# Reading a TonB Surface Through Nanobody Substitutions

The target is the energy transducer TonB from Burkholderiales, a protein that helps bacteria power transport across their outer membrane.

Target sequence: MKWLARAMAVGLMMALGVAMASPKVLKKVPPEFPAEAARKGINAGSVKAKLTIGPDGAVTDVEILEAEPKRVFDKASIEALKGWKFEGTGQKETLEIKLVYRNED

The binder is a nanobody, a single antibody domain that meets its target through three loops, CDR1, CDR2 and CDR3.

Starting nanobody sequence: QVQLVESGGGLVQAGDSLRVSCAGSGFISRFNGLGWFRQAPGKEREFVASIDLLGSTDYADSVRGRFTISRDNAESMMYLQMNSLKPEDTAVYYCAATRADWFVVLTQKYYDYWGQGTQVTVSS

Backbone model:
């Protein structure tokens, strides 16, 4: 009886950890292609960012981890991602996301 | 409709190298993200490597330094060069792709296009 209760508690904690993979996006703010980049003939880019998502699903922090080309799309990415909202999980979450910019094609 | 087809899997010895390939039926340059995932028996499918439109790569820690992802847009091919193979690398390897302008690189549900898989077996 006593170790059945312990086994259930351990199993529950492990199951909760597995369930927290990827929150769903409820609101997206599209990033703007920077006019300065287009003027310089830069027509594509990618940004990897680490988002901190509050318990209610709001994006509370954006950290640029990588960008190609460097320091071209960073600001546009931060400005857009700060306006995103995810389905809240009741816990603070972090998420690494890739944004890809294309000017045309 | 876009189709992805893997090839190049097989049986090798620990320490060997192997290259698996993924052919796209259309232009793979239209994908913003391409990747490899793998699934060992009794385990969940896991991320291996990705390459984006700009050539930026990501690797799972378990393969970093041993595996290299690359793409050839002209031939509509993606490759995974696997060096220093270990028995733990035994799995079905899947190529995957997304056209989305945003995605979570490490998570399979953000990839919309998948191949059928190619078996890689590494004997000790």
């Amino acid at each position: 009886m006593k170790w059945l209760a312990r086994a259930m508690a351990v199993g529950l904690m492990m199951a909760l950890g597995v369930a927290m993979a990827s929150p769903k996006v409820l609101k997206k703010v599209p990033p703007e292609f920077p006019a300065e980049a287009a003027r310089k003939g830069i027509n594509a880019g990618s940004v990897k960012a680490k988002l901190t998502i509050g318990p209610d699903g709001a994006v509370t922090d954006v950290e640029i981890l990588e960008a190609e080309p460097k320091r071209v799309f960073d600001k546009a990415s931060i400005e857009a991602l700060k306006g995103w909202k995810f389905e809240g999980t009741g816990q603070k979450e972090t998420l690494e996301i890739k944004l890809v910019y294309r000017n045309e094609d | 409709q876009v189709q992805l087809v893997e090839s190049g899997g097989g049986l090798v010895q620990a320490g060997d190298s192997l290259r698996v390939s993924c052919a796209g039926s259309g232009f793979i340059s239209r994908f913003n993200g391409l990747g490899w995932f793998r699934q060992a028996p009794g385990k969940e499918r896991e991320f291996v490597a990705s390459i984006d439109l700009l050539g930026s790569t990501d690797y799972a820690d378990s393969v970093r330094g041993r595996f290299t992802i690359s793409r050839d847009n002209a031939e509509s091919m993606m490759y995974l060069q696997m060096n220093s193979l270990k028995p733990e690398d035994t799995a079905v390897y899947y190529c995957a792709a997304t056209r989305a302008d945003w995605f979570v690189v490490l998570t399979q549900k953000y990839y919309d296009y998948w191949g059928q898989g190619t078996q890689v077996t590494v004997s000790s």

Residues are numbered sequentially along each chain. All the structures here are computed, and every change in binding is predicted, not measured.

The site poses a mixed chemical problem. The target strand from L95 to R102 offers nonpolar side chains (L95, I97, V100), charged ones (E96, K98, R102) and backbone groups that want hydrogen-bonding partners. Beside it lie basic K48, acidic E66 and E68, and a loop with S22, P23 and V25. A binder has to cover the greasy patches, answer the charges and satisfy the backbone, all at once.

The starting nanobody is the first incumbent. Its CDR3 pairs with the strand through backbone hydrogen bonds from D101 to V100 and from F103 to K98, while W102 sits among V25, K28, W84 and I97. In CDR2, D52 and D58 form salt bridges with K98, and D58 also forms one with K48.

## L53S

Does the L53S mutant bind TonB less well than the incumbent? Yes, it is predicted to bind far less well, so the incumbent stays. In CDR2, L53 rests against the target's V100 and R102, and S53 scarcely reaches either. A small polar side chain probably cannot replace the nonpolar contact leucine makes. Y110 also loses its contact with S22, while D58 gains one with K48.

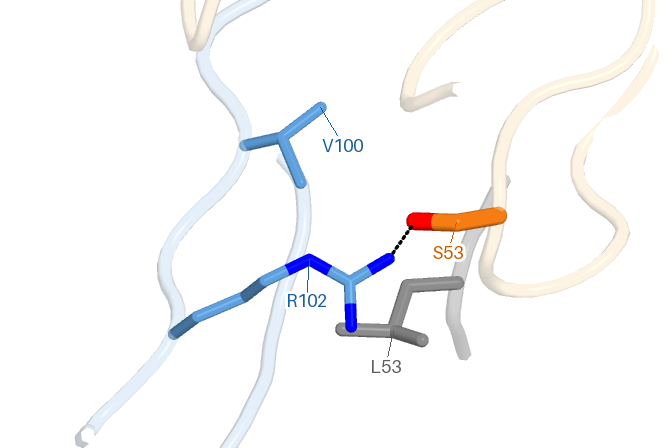
L53S beside the target's V100 and R102, with the old side chain in gray, the new one in orange and the target's residues in blue. Only one of the repeated predictions is pictured each time, with dashes for its possible hydrogen bonds; the text follows the consensus of the predictions, so the two can differ.

## F103S

Does F103S bring about stronger binding than the incumbent's? No, predicted binding weakens greatly, and the incumbent is kept. F103, in CDR3, lies against the target's K98 and shares a backbone hydrogen bond with it. The mutant has no reliably modelled pose, so its own contacts cannot be read. Serine lacks the large aromatic ring, which is a likely reason for the loss.

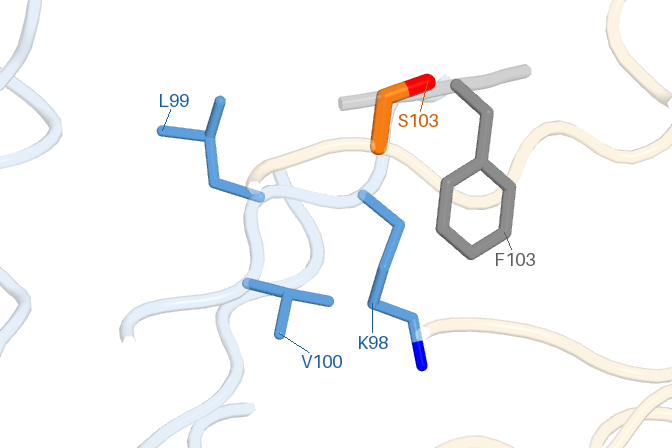
F103S laid onto the earlier design's pose, near the target's K98, L99 and V100.

## F103E

Will F103E let the nanobody engage TonB more strongly, given that K98 is basic and glutamate is acidic? No, the prediction is far weaker engagement, and the incumbent remains. Again the model settles on no trustworthy pose. The possible charge attraction to K98 evidently does not make up for the missing aromatic ring, though that reading is an inference.

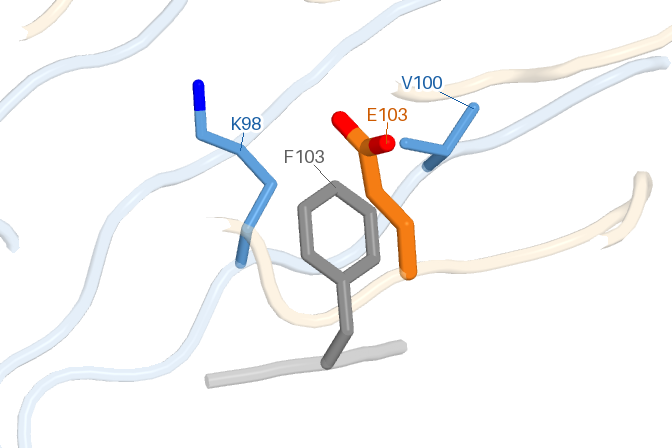
F103E laid onto the earlier design's pose, near the target's K98 and V100.

## S29T

What consequence does S29T have for the binding of the nanobody to TonB? Essentially none is predicted, and the incumbent stays in place. S29, in CDR1, makes a hydrogen bond to the target's R102 through its backbone, and T29 keeps it. Since the side chain is not what makes this contact, one extra methyl group plausibly matters little.

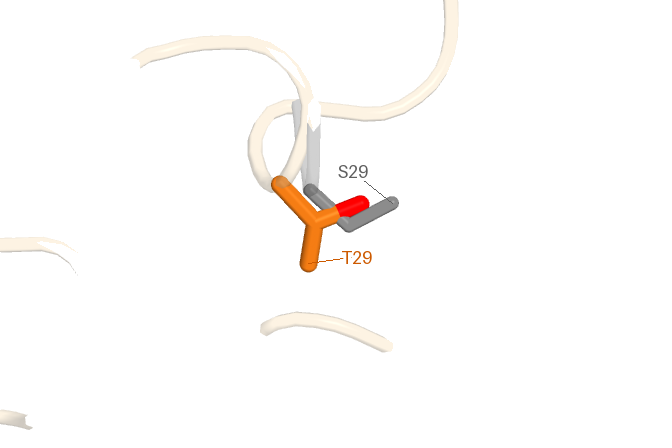
S29T in CDR1, where no target residue is close enough to be drawn.

## T107R

Imagine a nanobody that differs from the incumbent only by T107R. How would its affinity for TonB compare? It is predicted to be roughly unchanged, so the substitution is not carried forward. In CDR3, T107 hydrogen-bonds to the target's S22. R107 gives that up and lies against A19 instead. Elsewhere D101 gains a salt bridge with K28 and Y110 loses S22. Gains and losses may simply offset each other.

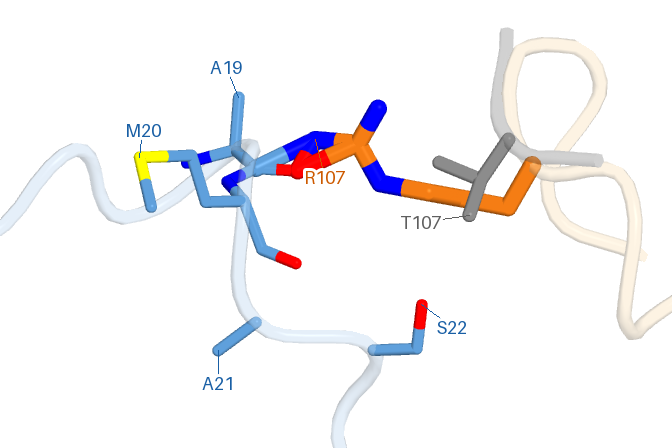
T107R near the target's A19, M20, A21 and S22.

## F103L

Is the F103L mutant, which keeps a nonpolar side chain at this position, predicted to bind TonB more strongly? No, it appears to bind far more weakly, and the incumbent holds. Once more no dependable pose emerges. Leucine is greasy but not aromatic, so with serine and glutamate also failing here, the ring itself seems to be what K98's surroundings favor.

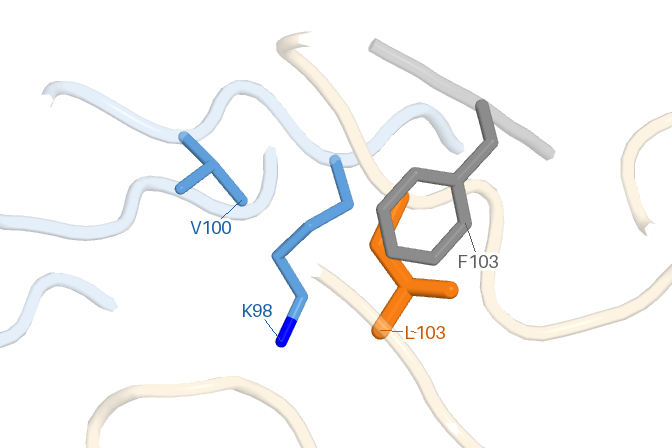
F103L laid onto the earlier design's pose, near the target's K98 and V100.

## V104L

Does the V104L mutant bind TonB less well than the incumbent? No, it is predicted to bind far better, and it becomes the new incumbent. V104, in CDR3, touches the target's L95, whereas L104 lies against I97. Leucine's extra bulk probably suits this nonpolar stretch. The neighbors shift too: V105 gains a backbone hydrogen bond and side-chain contact with E96, and Y110 trades its contact with S22 for a hydrogen bond to the backbone of V25.

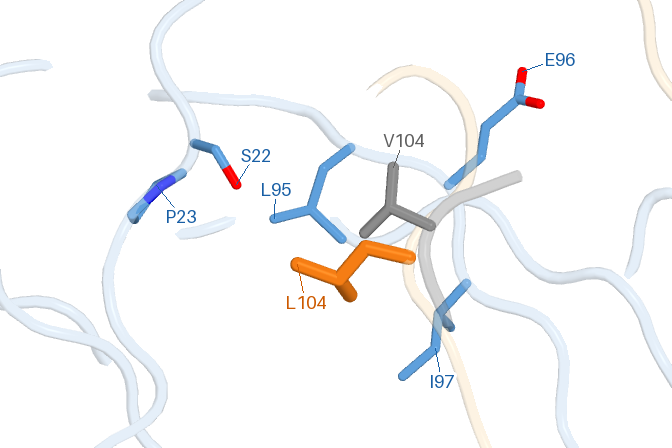
V104L near the target's S22, P23, L95, E96 and I97.

## L53S, now beside L104

Does L53S bring about stronger binding than the new incumbent's? No, predicted binding again weakens greatly, and the incumbent with L104 stays. S53 still all but loses V100 and R102, which fits the same inference as before: this spot favors a larger nonpolar side chain. In CDR3, contacts from V105 to E96, T107 to S22 and Y110 to V25's backbone also disappear.

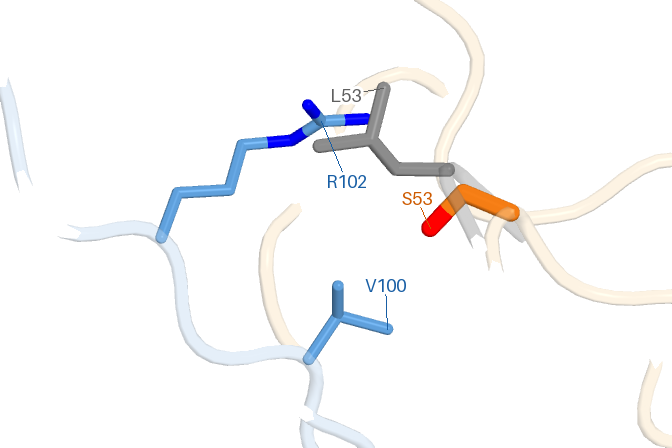
L53S in the L104 background, near the target's V100 and R102.

## D101T

Will D101T let the nanobody engage TonB more strongly? No, far less strongly by prediction, so D101 is retained. The backbone hydrogen bond between this CDR3 residue and the target's V100 survives in T101, so it cannot account for the drop. Y110 loses its contacts with V25, and V105 its packing against E96, while L54 and S56 gain contacts. The contacts alone don't show why the balance is so unfavorable.

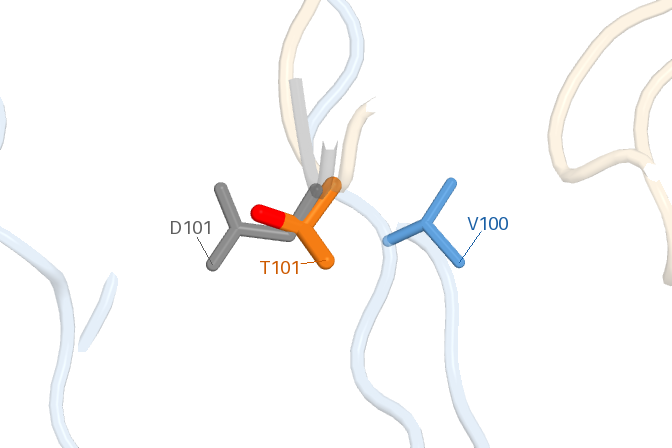
D101T near the target's V100.

## T107A

What consequence does T107A have for the binding of the nanobody to TonB? Binding is predicted to become far weaker, and the incumbent stands. Alanine cannot make the side-chain hydrogen bond that T107 gives S22. That is unlikely to be the whole story, because R107 also lost it, in the starting background, at no predicted cost. Here V105 also loses its contacts with E96, and Y110 its hydrogen bond to V25's backbone.

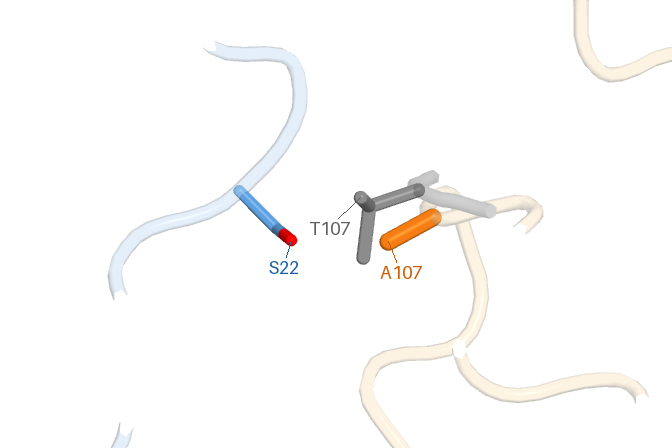
T107A near the target's S22.

## V105W

Imagine a nanobody that differs from the incumbent only by V105W. How would its affinity for TonB compare? It is predicted to be far lower, so V105 stays. W105 still touches K48, E96, I97 and K98, yet the backbone hydrogen bond with E96 is gone. So are the salt bridge from D58 to K98 and Y110's contacts with V25. Tryptophan is probably too bulky to fit here without disturbing its neighbors.

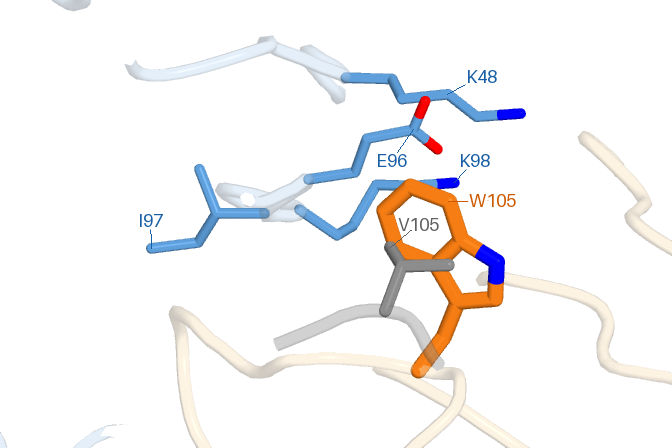
V105W near the target's K48, E96, I97 and K98.

## Y110K

Is the Y110K mutant predicted to bind TonB more strongly? No, it appears to bind far more weakly, and the incumbent is unchanged. Y110, late in CDR3, lies against the target's V25 and hydrogen-bonds to its backbone. No firm pose is modelled for K110. Lysine offers a charge but no aromatic ring, which plausibly suits V25 poorly.

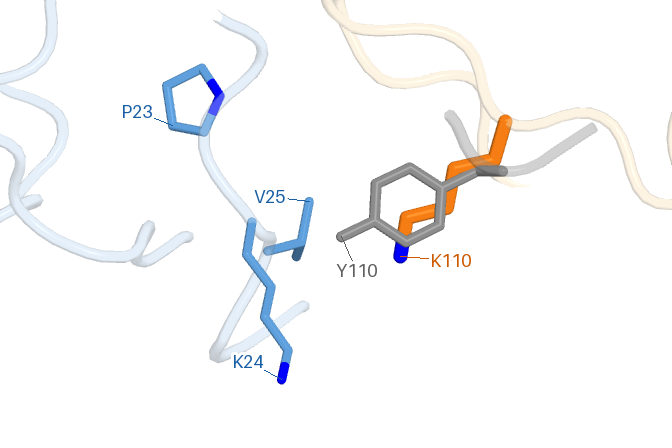
Y110K laid onto the earlier design's pose, near the target's P23, K24 and V25.

## Y110S

Does the Y110S mutant bind TonB less well than the incumbent? Yes, less well by prediction, though the drop is smaller than the largest ones seen here; Y110 is kept. S110 has no lasting contact with the target. Serine can hydrogen-bond but is much smaller than tyrosine, so it probably falls short of V25. T107 loses its hydrogen bond to S22 as well.

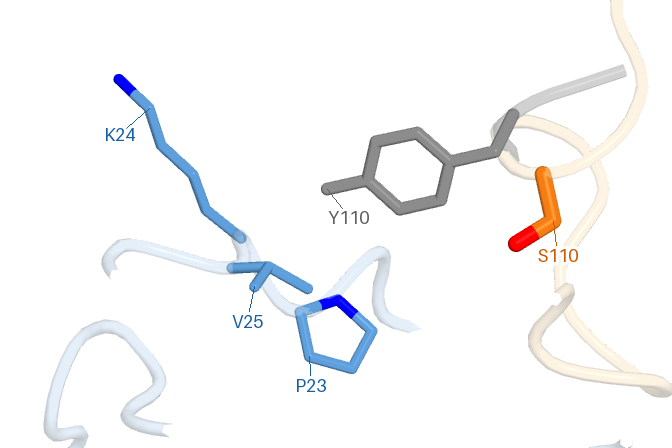
Y110S near the target's P23, K24 and V25.

## V105L

Does V105L bring about stronger binding than the incumbent's? Yes, stronger binding is predicted, and this mutant, carrying L104 and L105 together, is the new incumbent. L105 keeps the backbone hydrogen bond with E96 and the contacts with K48, E96 and K98, though not the one with I97. Leucine is larger than valine but smaller than tryptophan, a size that seems to suit this spot. S56 also gains a hydrogen bond to K98, and K109 one to P23's backbone.

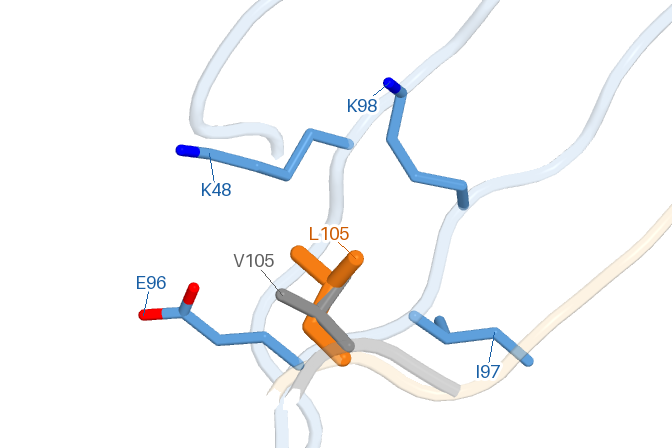
V105L near the target's K48, E96, I97 and K98.

## S56A

Will S56A let the nanobody engage TonB more strongly? No, about as strongly by prediction, so the incumbent keeps S56. This CDR2 serine hydrogen-bonds to the target's K98, and A56 hardly makes contact there. Losing the bond at no predicted cost suggests that it contributes little.

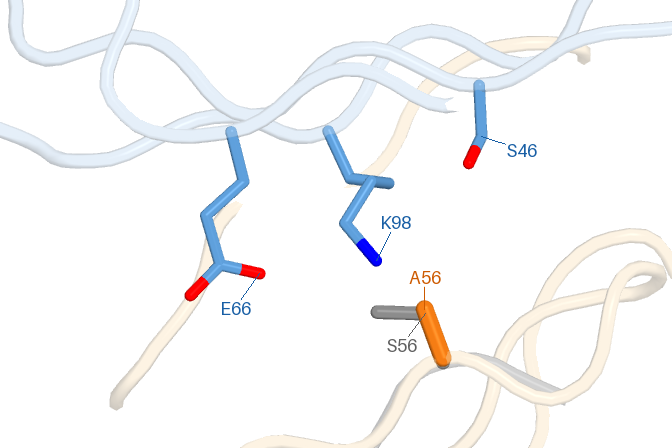
S56A near the target's S46, E66 and K98.

## N32W

What consequence does N32W have for the binding of the nanobody to TonB? Binding is predicted to become far weaker, and N32 stays in the incumbent. N32, in CDR1, touches the target's V100 and hydrogen-bonds to R102. The mutant yields no credible pose. Tryptophan is much larger and lacks asparagine's amide, so it may fit poorly in this space.

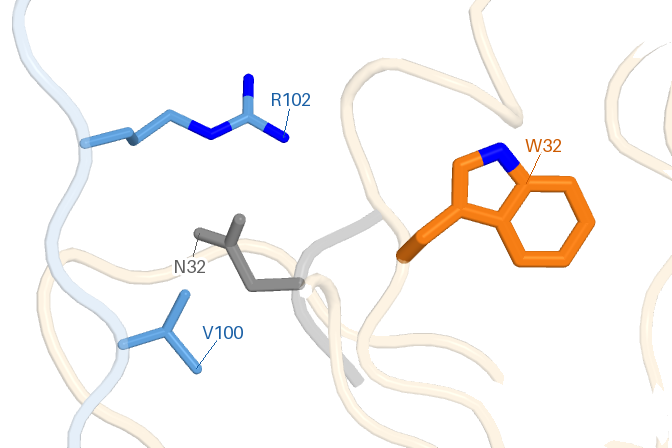
N32W laid onto the earlier design's pose, near the target's V100 and R102.

## D52N

Imagine a nanobody that differs from the incumbent only by D52N. How would its affinity for TonB compare? It is predicted to be far lower, so D52 remains. In CDR2, D52 hydrogen-bonds to S46 and forms a salt bridge with K98. Asparagine is close in size but uncharged, so it cannot form that salt bridge, a likely reason for the loss. No reliable pose is available to show what else changes.

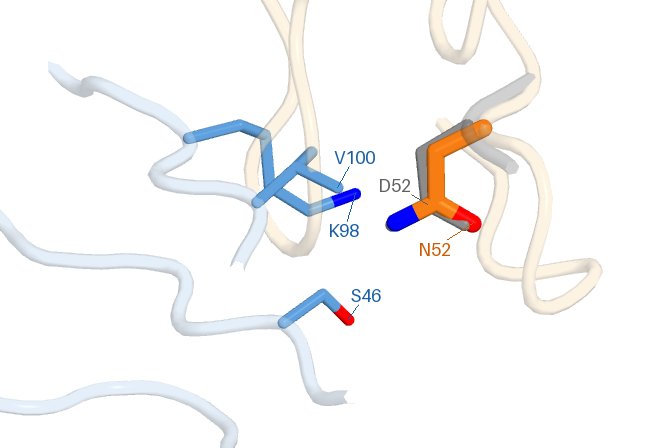
D52N laid onto the earlier design's pose, near the target's S46, K98 and V100.

## The best design

The overall best is the last incumbent, which differs from the starting nanobody by V104L/V105L and is predicted to bind far better than it.

Final nanobody sequence: QVQLVESGGGLVQAGDSLRVSCAGSGFISRFNGLGWFRQAPGKEREFVASIDLLGSTDYADSVRGRFTISRDNAESMMYLQMNSLKPEDTAVYYCAATRADWFLLLTQKYYDYWGQGTQVTVSS

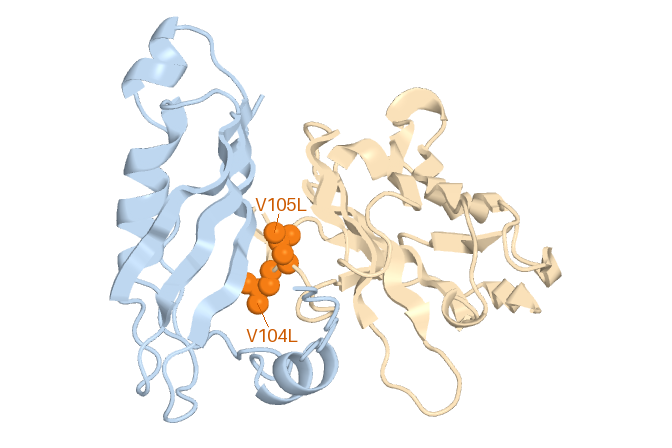
The whole final complex, with the target in pale blue, the nanobody in pale orange and the side chains that differ from the start as orange spheres.

## What this target wants from a binder

The predictions favor a CDR3 that pairs with the target strand through its backbone and fills the space along it with well-sized nonpolar side chains. Leucine is favored over valine at 104, near L95 and I97. It is also favored at 105, beside K48, E96 and K98, where tryptophan is too much.

Two positions favor aromatic residues. At 103, against K98, serine, glutamate and leucine all fall far short of phenylalanine. At 110, by V25, both lysine and serine do worse than tyrosine.

In CDR2, L53 should stay nonpolar to cover V100 and R102, and D52 should keep its negative charge for K98. In CDR1, N32 suits V100 and R102 better than a bulky tryptophan.

Some lessons are less certain. D101 is favored over threonine, but the contacts don't fully say why. At 107, arginine is tolerated in the starting design and alanine is costly beside L104; the backgrounds differ, so the two results can't be compared directly. Positions 29 and 56 tolerate the small changes tried. W102, L54 and D58 also touch the target, but no substitution tests them.

Above all, the predictions warn against shrinking the nonpolar contacts, removing D52's charge, or forcing tryptophan into positions 32 and 105.